# Shaping a minibinder for an MmcQ-like protein

The target, an MmcQ-like protein: MPDAEDVRRIALSLPDTTEKVAWSMPTFRVAGKMFATLPEDETSIAVRCPKEERDELALAEPEKFWIAGHEAQFAWVRVRLAALEDEGELRDILADSWRQAAPPRLLEAHPRLGLPPEEARSGRSPRP

The starting minibinder, 85 residues long: SEEEEKERIIANEAKIAARRLAEILKEKGIELSEEEVEEIAEEMKEFALEMFEDEFGGIEEIAPVIRLLFRELERIMLRKYLRER

The binder's second and third helices, and the loop joining them, face the target. There they meet the aromatic rings of Trp23, Phe74 and Trp76, the methionines Met25 and Met34, and charged residues including Arg29, Glu40 and Arg48.

Every structure and binding outcome here is a computer prediction, with nothing measured. Each mutant is compared with the working design, the best so far. Residues belong to the binder unless assigned to the target.

## 1. Glu50Tyr and Arg83Leu

Glu50 and Arg83 form salt bridges with target Arg29 and Glu40, respectively. Do Glu50Tyr and Arg83Leu make the binder less effective?

Prediction: Yes, far less effective. No reliable bound arrangement emerges. Neither replacement is charged, so losing the bridges is a plausible cause.

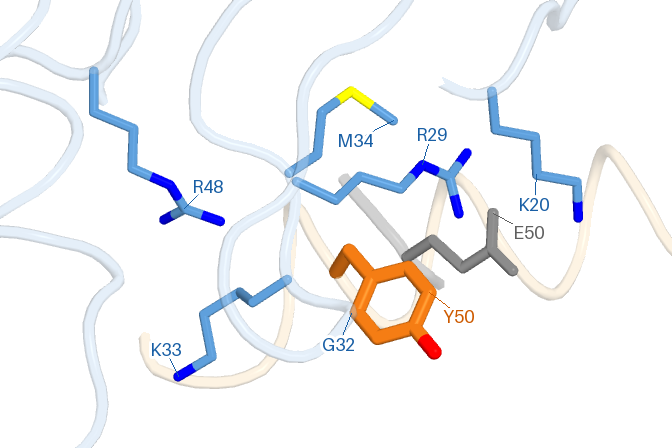
Glu50Tyr near target Arg29, Met34 and Arg48, with the old side chain gray, the new one orange and target residues blue. Each close-up shows one of several predicted models, with close polar atoms joined by dashes; the text goes by what most predictions agree on, which may be fewer bonds.

## 2. Phe52Met, Glu53Asp and Met77Lys

Phe52 rests against target Phe74 and Trp76, Glu53 has no lasting contact, and Met77 meets target Trp23. Is this mutant an improvement?

Prediction: Yes, an improvement, and it becomes the working design. Met52 keeps only target Phe74, Asp53 grazes target Arg48 and Ala75, and Lys77 still meets target Trp23. Flexible methionine may let the loop settle better, but no substitution can be credited individually.

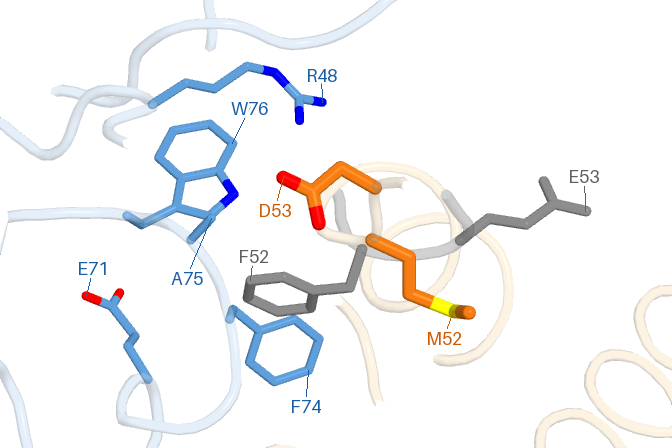
Phe52Met and Glu53Asp beside target Arg48, Phe74, Ala75 and Trp76.

## 3. Phe56Glu, Val65Ile and Ile76Leu

Phe56 and Val65 both contact target Gln73 and Phe74, while Ile76 lies against target Trp23. True or false: these substitutions would favor binding.

Prediction: False; they would disfavor it. Ile65 keeps its partners, but Glu56 loses hold and Leu76 only brushes target Trp23. Thinner packing around the two target rings may be responsible.

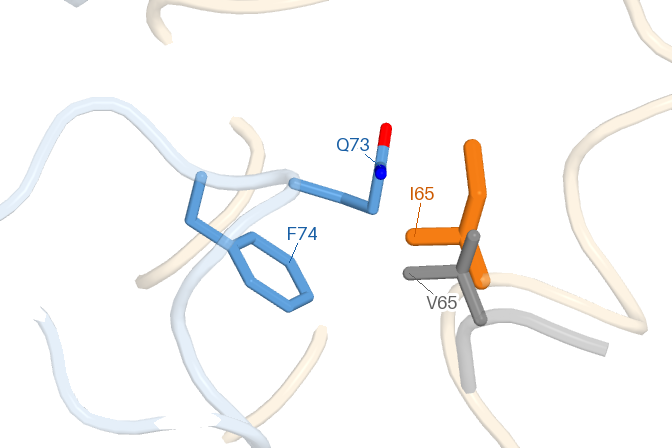
Val65Ile beside target Gln73 and Phe74.

## 4. Glu72Met, Leu73Phe and Ile76Leu

Glu72 leans on target His70, and Leu73 and Ile76 on target Trp23. Does this mutant retain less affinity than the working design?

Prediction: Yes, much less. Met72 and Phe73 keep their partners, while Leu76 slips off target Trp23. Leucine has now made poorer contact here twice, suggesting that isoleucine's branching fits better.

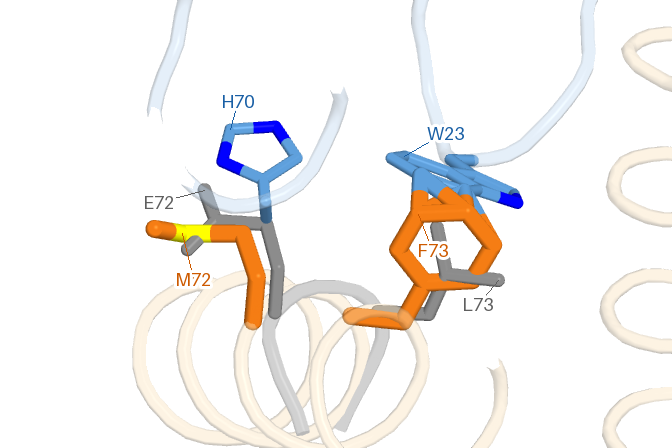
Glu72Met and Leu73Phe with target His70 and Trp23.

## 5. Met51Tyr and Lys80Gln

Met51 nestles among target Glu71, Phe74 and Trp76, its backbone hydrogen-bonded to the last. Lys80 skims target Ser24. What do these substitutions do to target engagement?

Prediction: Probably weaker engagement. Yet Tyr51 keeps those contacts, reaches target Met34 and hydrogen-bonds to target Glu71, while Gln80 hydrogen-bonds to target Ser24. The contacts do not explain the decline.

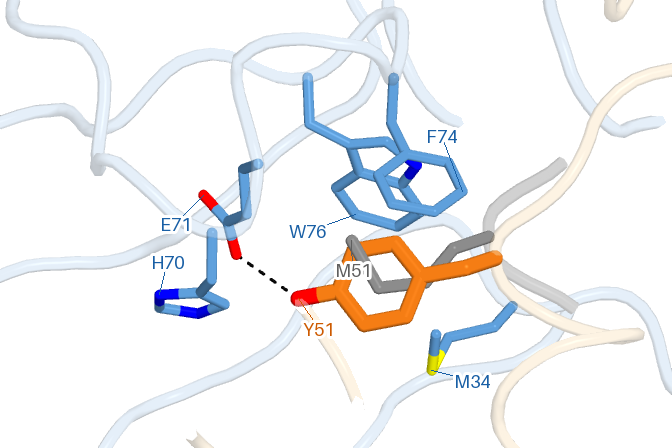
Met51Tyr among target Met34, Glu71, Phe74 and Trp76.

## 6. Met52Tyr, Leu68Thr and Ile76Phe

Met52 contacts target Phe74, Leu68 brushes target His70, and Ile76 meets target Trp23. Do these substitutions make binding less effective?

Prediction: Yes, by a wide margin. All three positions still reach their partners, and Phe76 adds target Ser24. The bulkier rings may fit awkwardly, or threonine may weaken the third helix; the contacts leave the cause open.

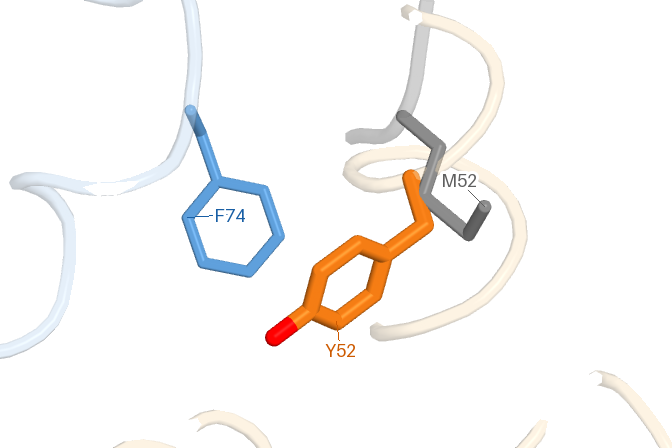
Met52Tyr beside target Phe74.

## 7. Phe47Trp and Ile66Met

Phe47, in the second helix, sits against target Trp23, Met25 and Met34. Ile66, in the third, grazes target Phe74. Does this mutant improve binding?

Prediction: Yes, it improves binding, and both substitutions join the working design. Trp47 keeps the old partners and extends to target Ala22, Thr27 and Thr37, while Met66 settles onto target Phe74. The larger indole probably covers the target's strands more fully, though either substitution could drive the gain.

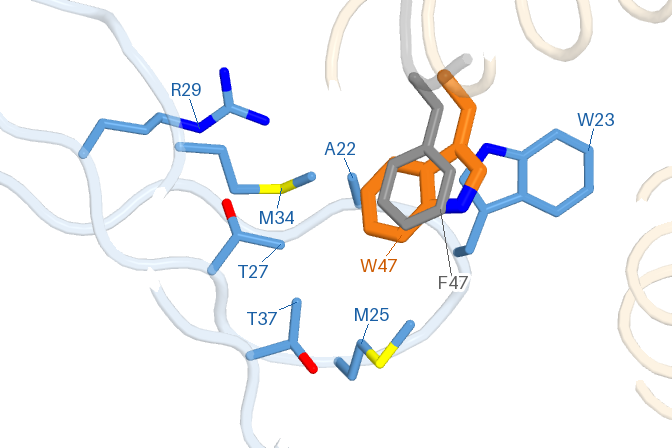
Phe47Trp among target Ala22, Trp23, Met25, Thr27, Met34 and Thr37.

## 8. Glu50Asp, Glu55Thr and Phe56Asp

Glu50 pairs with target Arg29. In the loop, Glu55 touches target Pro50 and hydrogen-bonds with target Lys51, and Phe56 contacts target Gln73 and Phe74. True or false: this mutant would favor binding.

Prediction: False; binding would suffer. Asp50 preserves its salt bridge, but Thr55 loses the hydrogen bonds, Asp56 makes only glancing contact, and Arg83 parts from target Glu40. The shorter side chains may loosen the loop's grip.

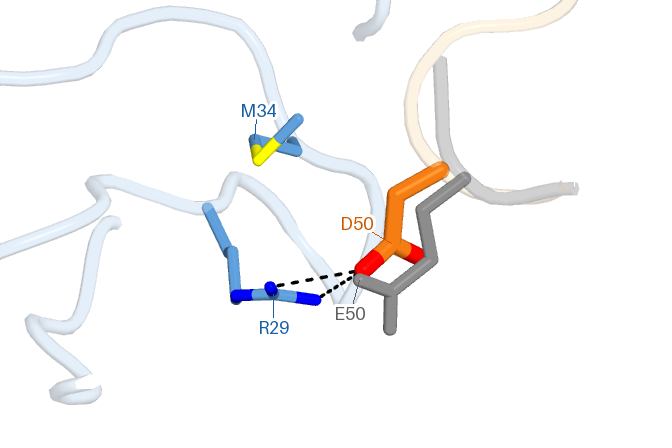
Glu50Asp beside target Arg29 and Met34.

## 9. Glu50Lys and Met51Arg

Glu50 offsets the charge of target Arg29, and Met51 lies against target Glu71, Phe74 and Trp76. Does this mutant hold less affinity?

Prediction: Yes, far less. The binder adopts a different pose, with Lys50 disengaged and Arg51 against target Trp23. Added positive charge is probably unwelcome near target Arg29 and Arg48.

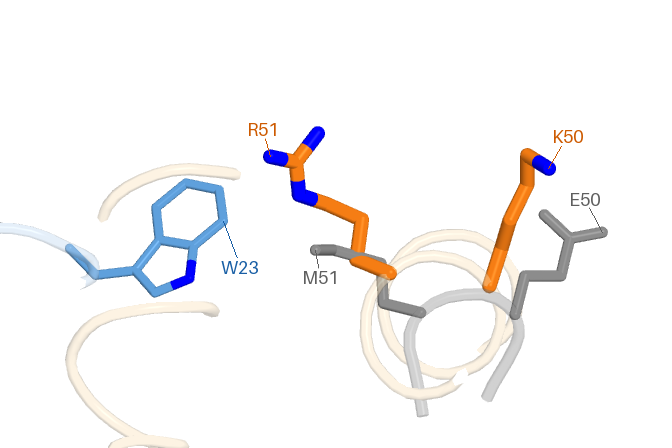
Met51Arg and Glu50Lys with target Trp23, the old binder overlaid on the new pose.

## 10. Met44Tyr and Leu73Val

Met44 and Leu73 approach target Trp23 from different helices. What follows for engagement when both are replaced?

Prediction: Probably much weaker engagement. Both replacements still touch target Trp23, but Trp47 loses target Ala22, Thr27 and Thr37. Reshaping the packing around one ring seems to unseat its neighbor.

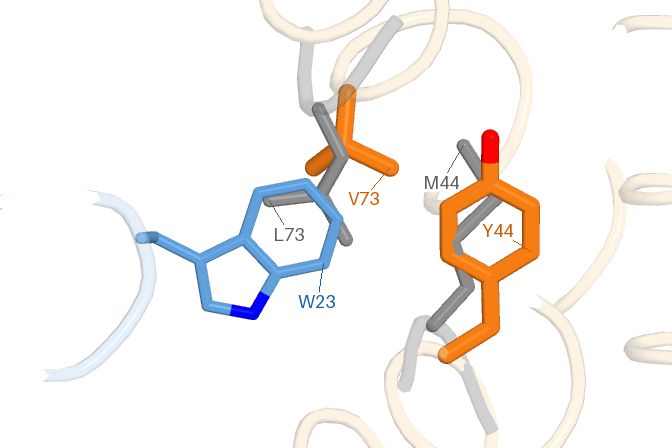
Leu73Val and Met44Tyr around target Trp23.

## 11. Trp47Tyr, Met52Tyr and Lys80Arg

Trp47 spans the target patch around Met25, Met52 meets target Phe74, and Lys80 skims target Ser24. Is this mutant less effective at binding?

Prediction: Yes, much less effective. Tyr47 reaches only target Trp23, Met25 and Met34, as phenylalanine did. Tyr52 merely grazes target Arg48 and Phe74, and Arg80 stays peripheral. The smaller footprint at 47 is a likely contributor.

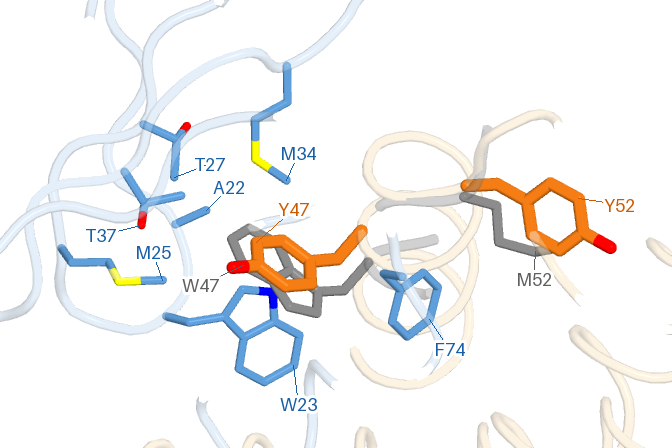
Trp47Tyr and Met52Tyr with target Trp23, Met25, Met34 and Phe74.

## 12. Glu50Asp, Asp53Glu and Glu55Thr

Glu50 pairs with target Arg29, Asp53 brushes target Arg48 and Ala75, and Glu55 hydrogen-bonds with target Lys51. Is this combination an improvement?

Prediction: No, a regression. Asp50 keeps its bridge and Glu53 rests on target Ala75, but Thr55 disengages and Arg83 again loses target Glu40. Mutant 8 shares Glu50Asp and Glu55Thr, suggesting that at least one of these glutamates needs its length.

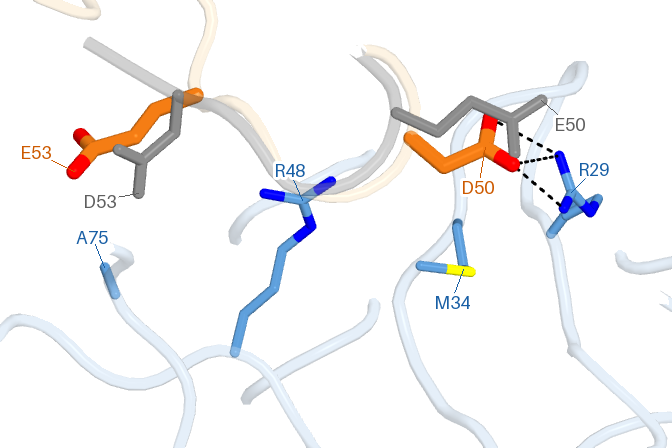
Glu50Asp and Asp53Glu near target Arg29, Met34, Arg48 and Ala75.

## 13. Ala48Ser, Glu50Lys and Arg83Lys

Ala48 grazes target Phe74, while Glu50 and Arg83 bridge to target Arg29 and Glu40. True or false: these substitutions would favor binding.

Prediction: False; they would strongly disfavor it. Ser48 makes the same faint contact, Lys50 moves against target Gly32 and Met34, and Lys83 disengages. Losing both original bridges probably hurts, even though Glu46 now pairs with target Lys20 and Arg29.

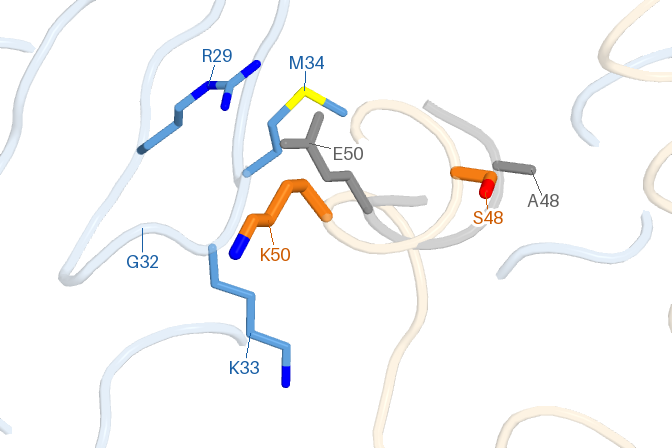
Glu50Lys and Ala48Ser with target Arg29, Gly32, Lys33 and Met34.

## 14. Ala48Ile, Met52Gly and Glu55Trp

Ala48 lightly touches target Phe74, Met52 presses against it, and Glu55 holds target Pro50 and Lys51. Does this mutant retain less affinity?

Prediction: Yes, a great deal less. Ile48 gains firmer contact with target Phe74, but Gly52, Val65 and Met66 all lose it. Trp55 trades its hydrogen bonds for contact with target Gln73. The cluster around target Phe74 appears to come apart.

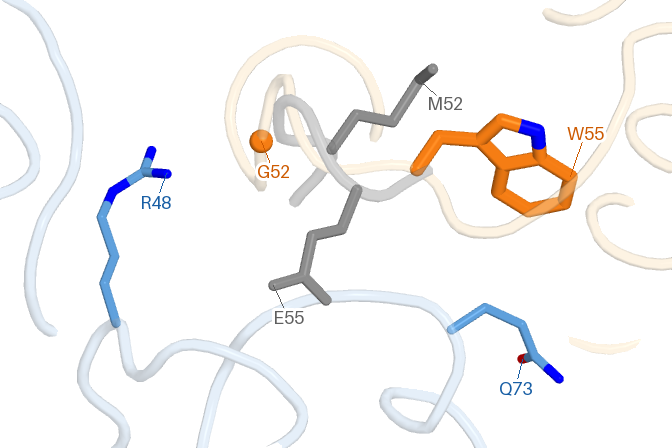
Glu55Trp and Met52Gly with target Arg48 and Gln73, the old binder overlaid on the new pose.

## 15. Asp53Glu, Asp54Gly and Phe56Asp

Asp53 skims target Arg48 and Ala75, Asp54 has no persistent partner, and Phe56 contacts target Gln73 and Phe74. How does engagement respond?

Prediction: Probably little change, and the working design stays. Glu53 meets target Lys33 and forms a backbone hydrogen bond to target Arg48, while Gly54 brushes target Lys33. Asp56 disengages, but Ile59 moves onto target Phe74, perhaps compensating. Losing Phe56 therefore need not explain mutants 3 and 8.

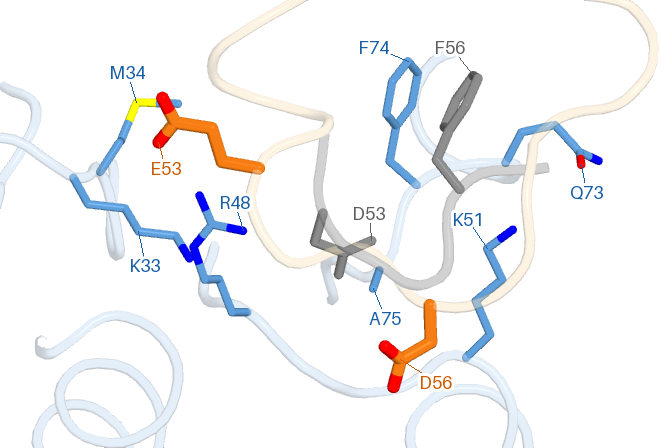
Asp53Glu and Phe56Asp near target Lys33, Arg48, Gln73 and Phe74.

## 16. Leu69Tyr and Lys77Tyr

In the third helix, Leu69 meets target Phe74 and Lys77 meets target Trp23. Do tyrosines here make the binder less effective?

Prediction: Yes, far less effective. Both keep their partners and Tyr69 adds target His70, but Met44 loses target Trp23. The rigid rings may crowd surfaces that are already well packed.

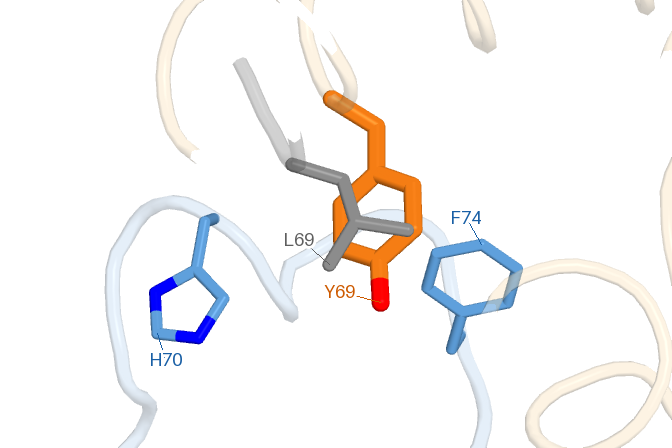
Leu69Tyr beside target His70 and Phe74.

## What this target wants

The best design is mutant 7, carrying Phe47Trp, Phe52Met, Glu53Asp, Ile66Met and Met77Lys. It is predicted to bind far better than the start, with a confidently modelled interface.

Its sequence: SEEEEKERIIANEAKIAARRLAEILKEKGIELSEEEVEEIAEEMKEWALEMMDDEFGGIEEIAPVMRLLFRELERIKLRKYLRER

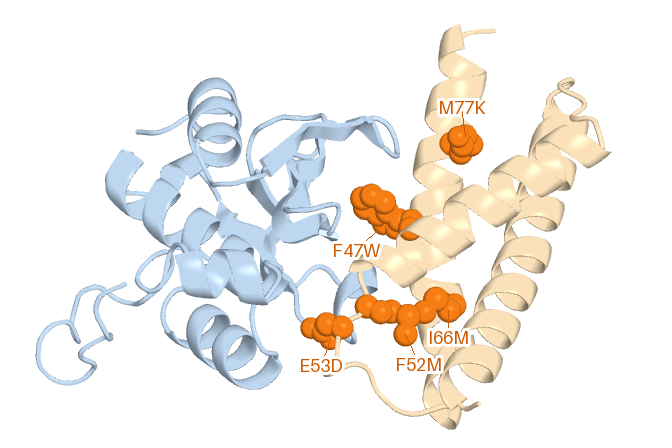
The final complex, with the target pale blue, the binder pale orange and side chains that differ from the start as orange spheres.

Because substitutions came in groups, each positional preference is an inference. The predictions favor tryptophan at 47, spread across the target patch around Met25 and Met34. They favor mostly aliphatic packing around the target's rings: Met44, Leu73, Ile76 and the long chain of Lys77 at target Trp23, and Met51, Met52, Val65, Met66 and Leu69 at target Phe74.

Among polar contacts, the predictions favor Glu50 opposite target Arg29, Arg83 opposite target Glu40, and Glu55 hydrogen-bonded to target Lys51. Loop positions 53, 54 and 56 look more forgiving. They disfavor positive charge at 50 and 51, shortening both Glu50 and Glu55, and new aromatic side chains at the aliphatic positions, even where these add contacts.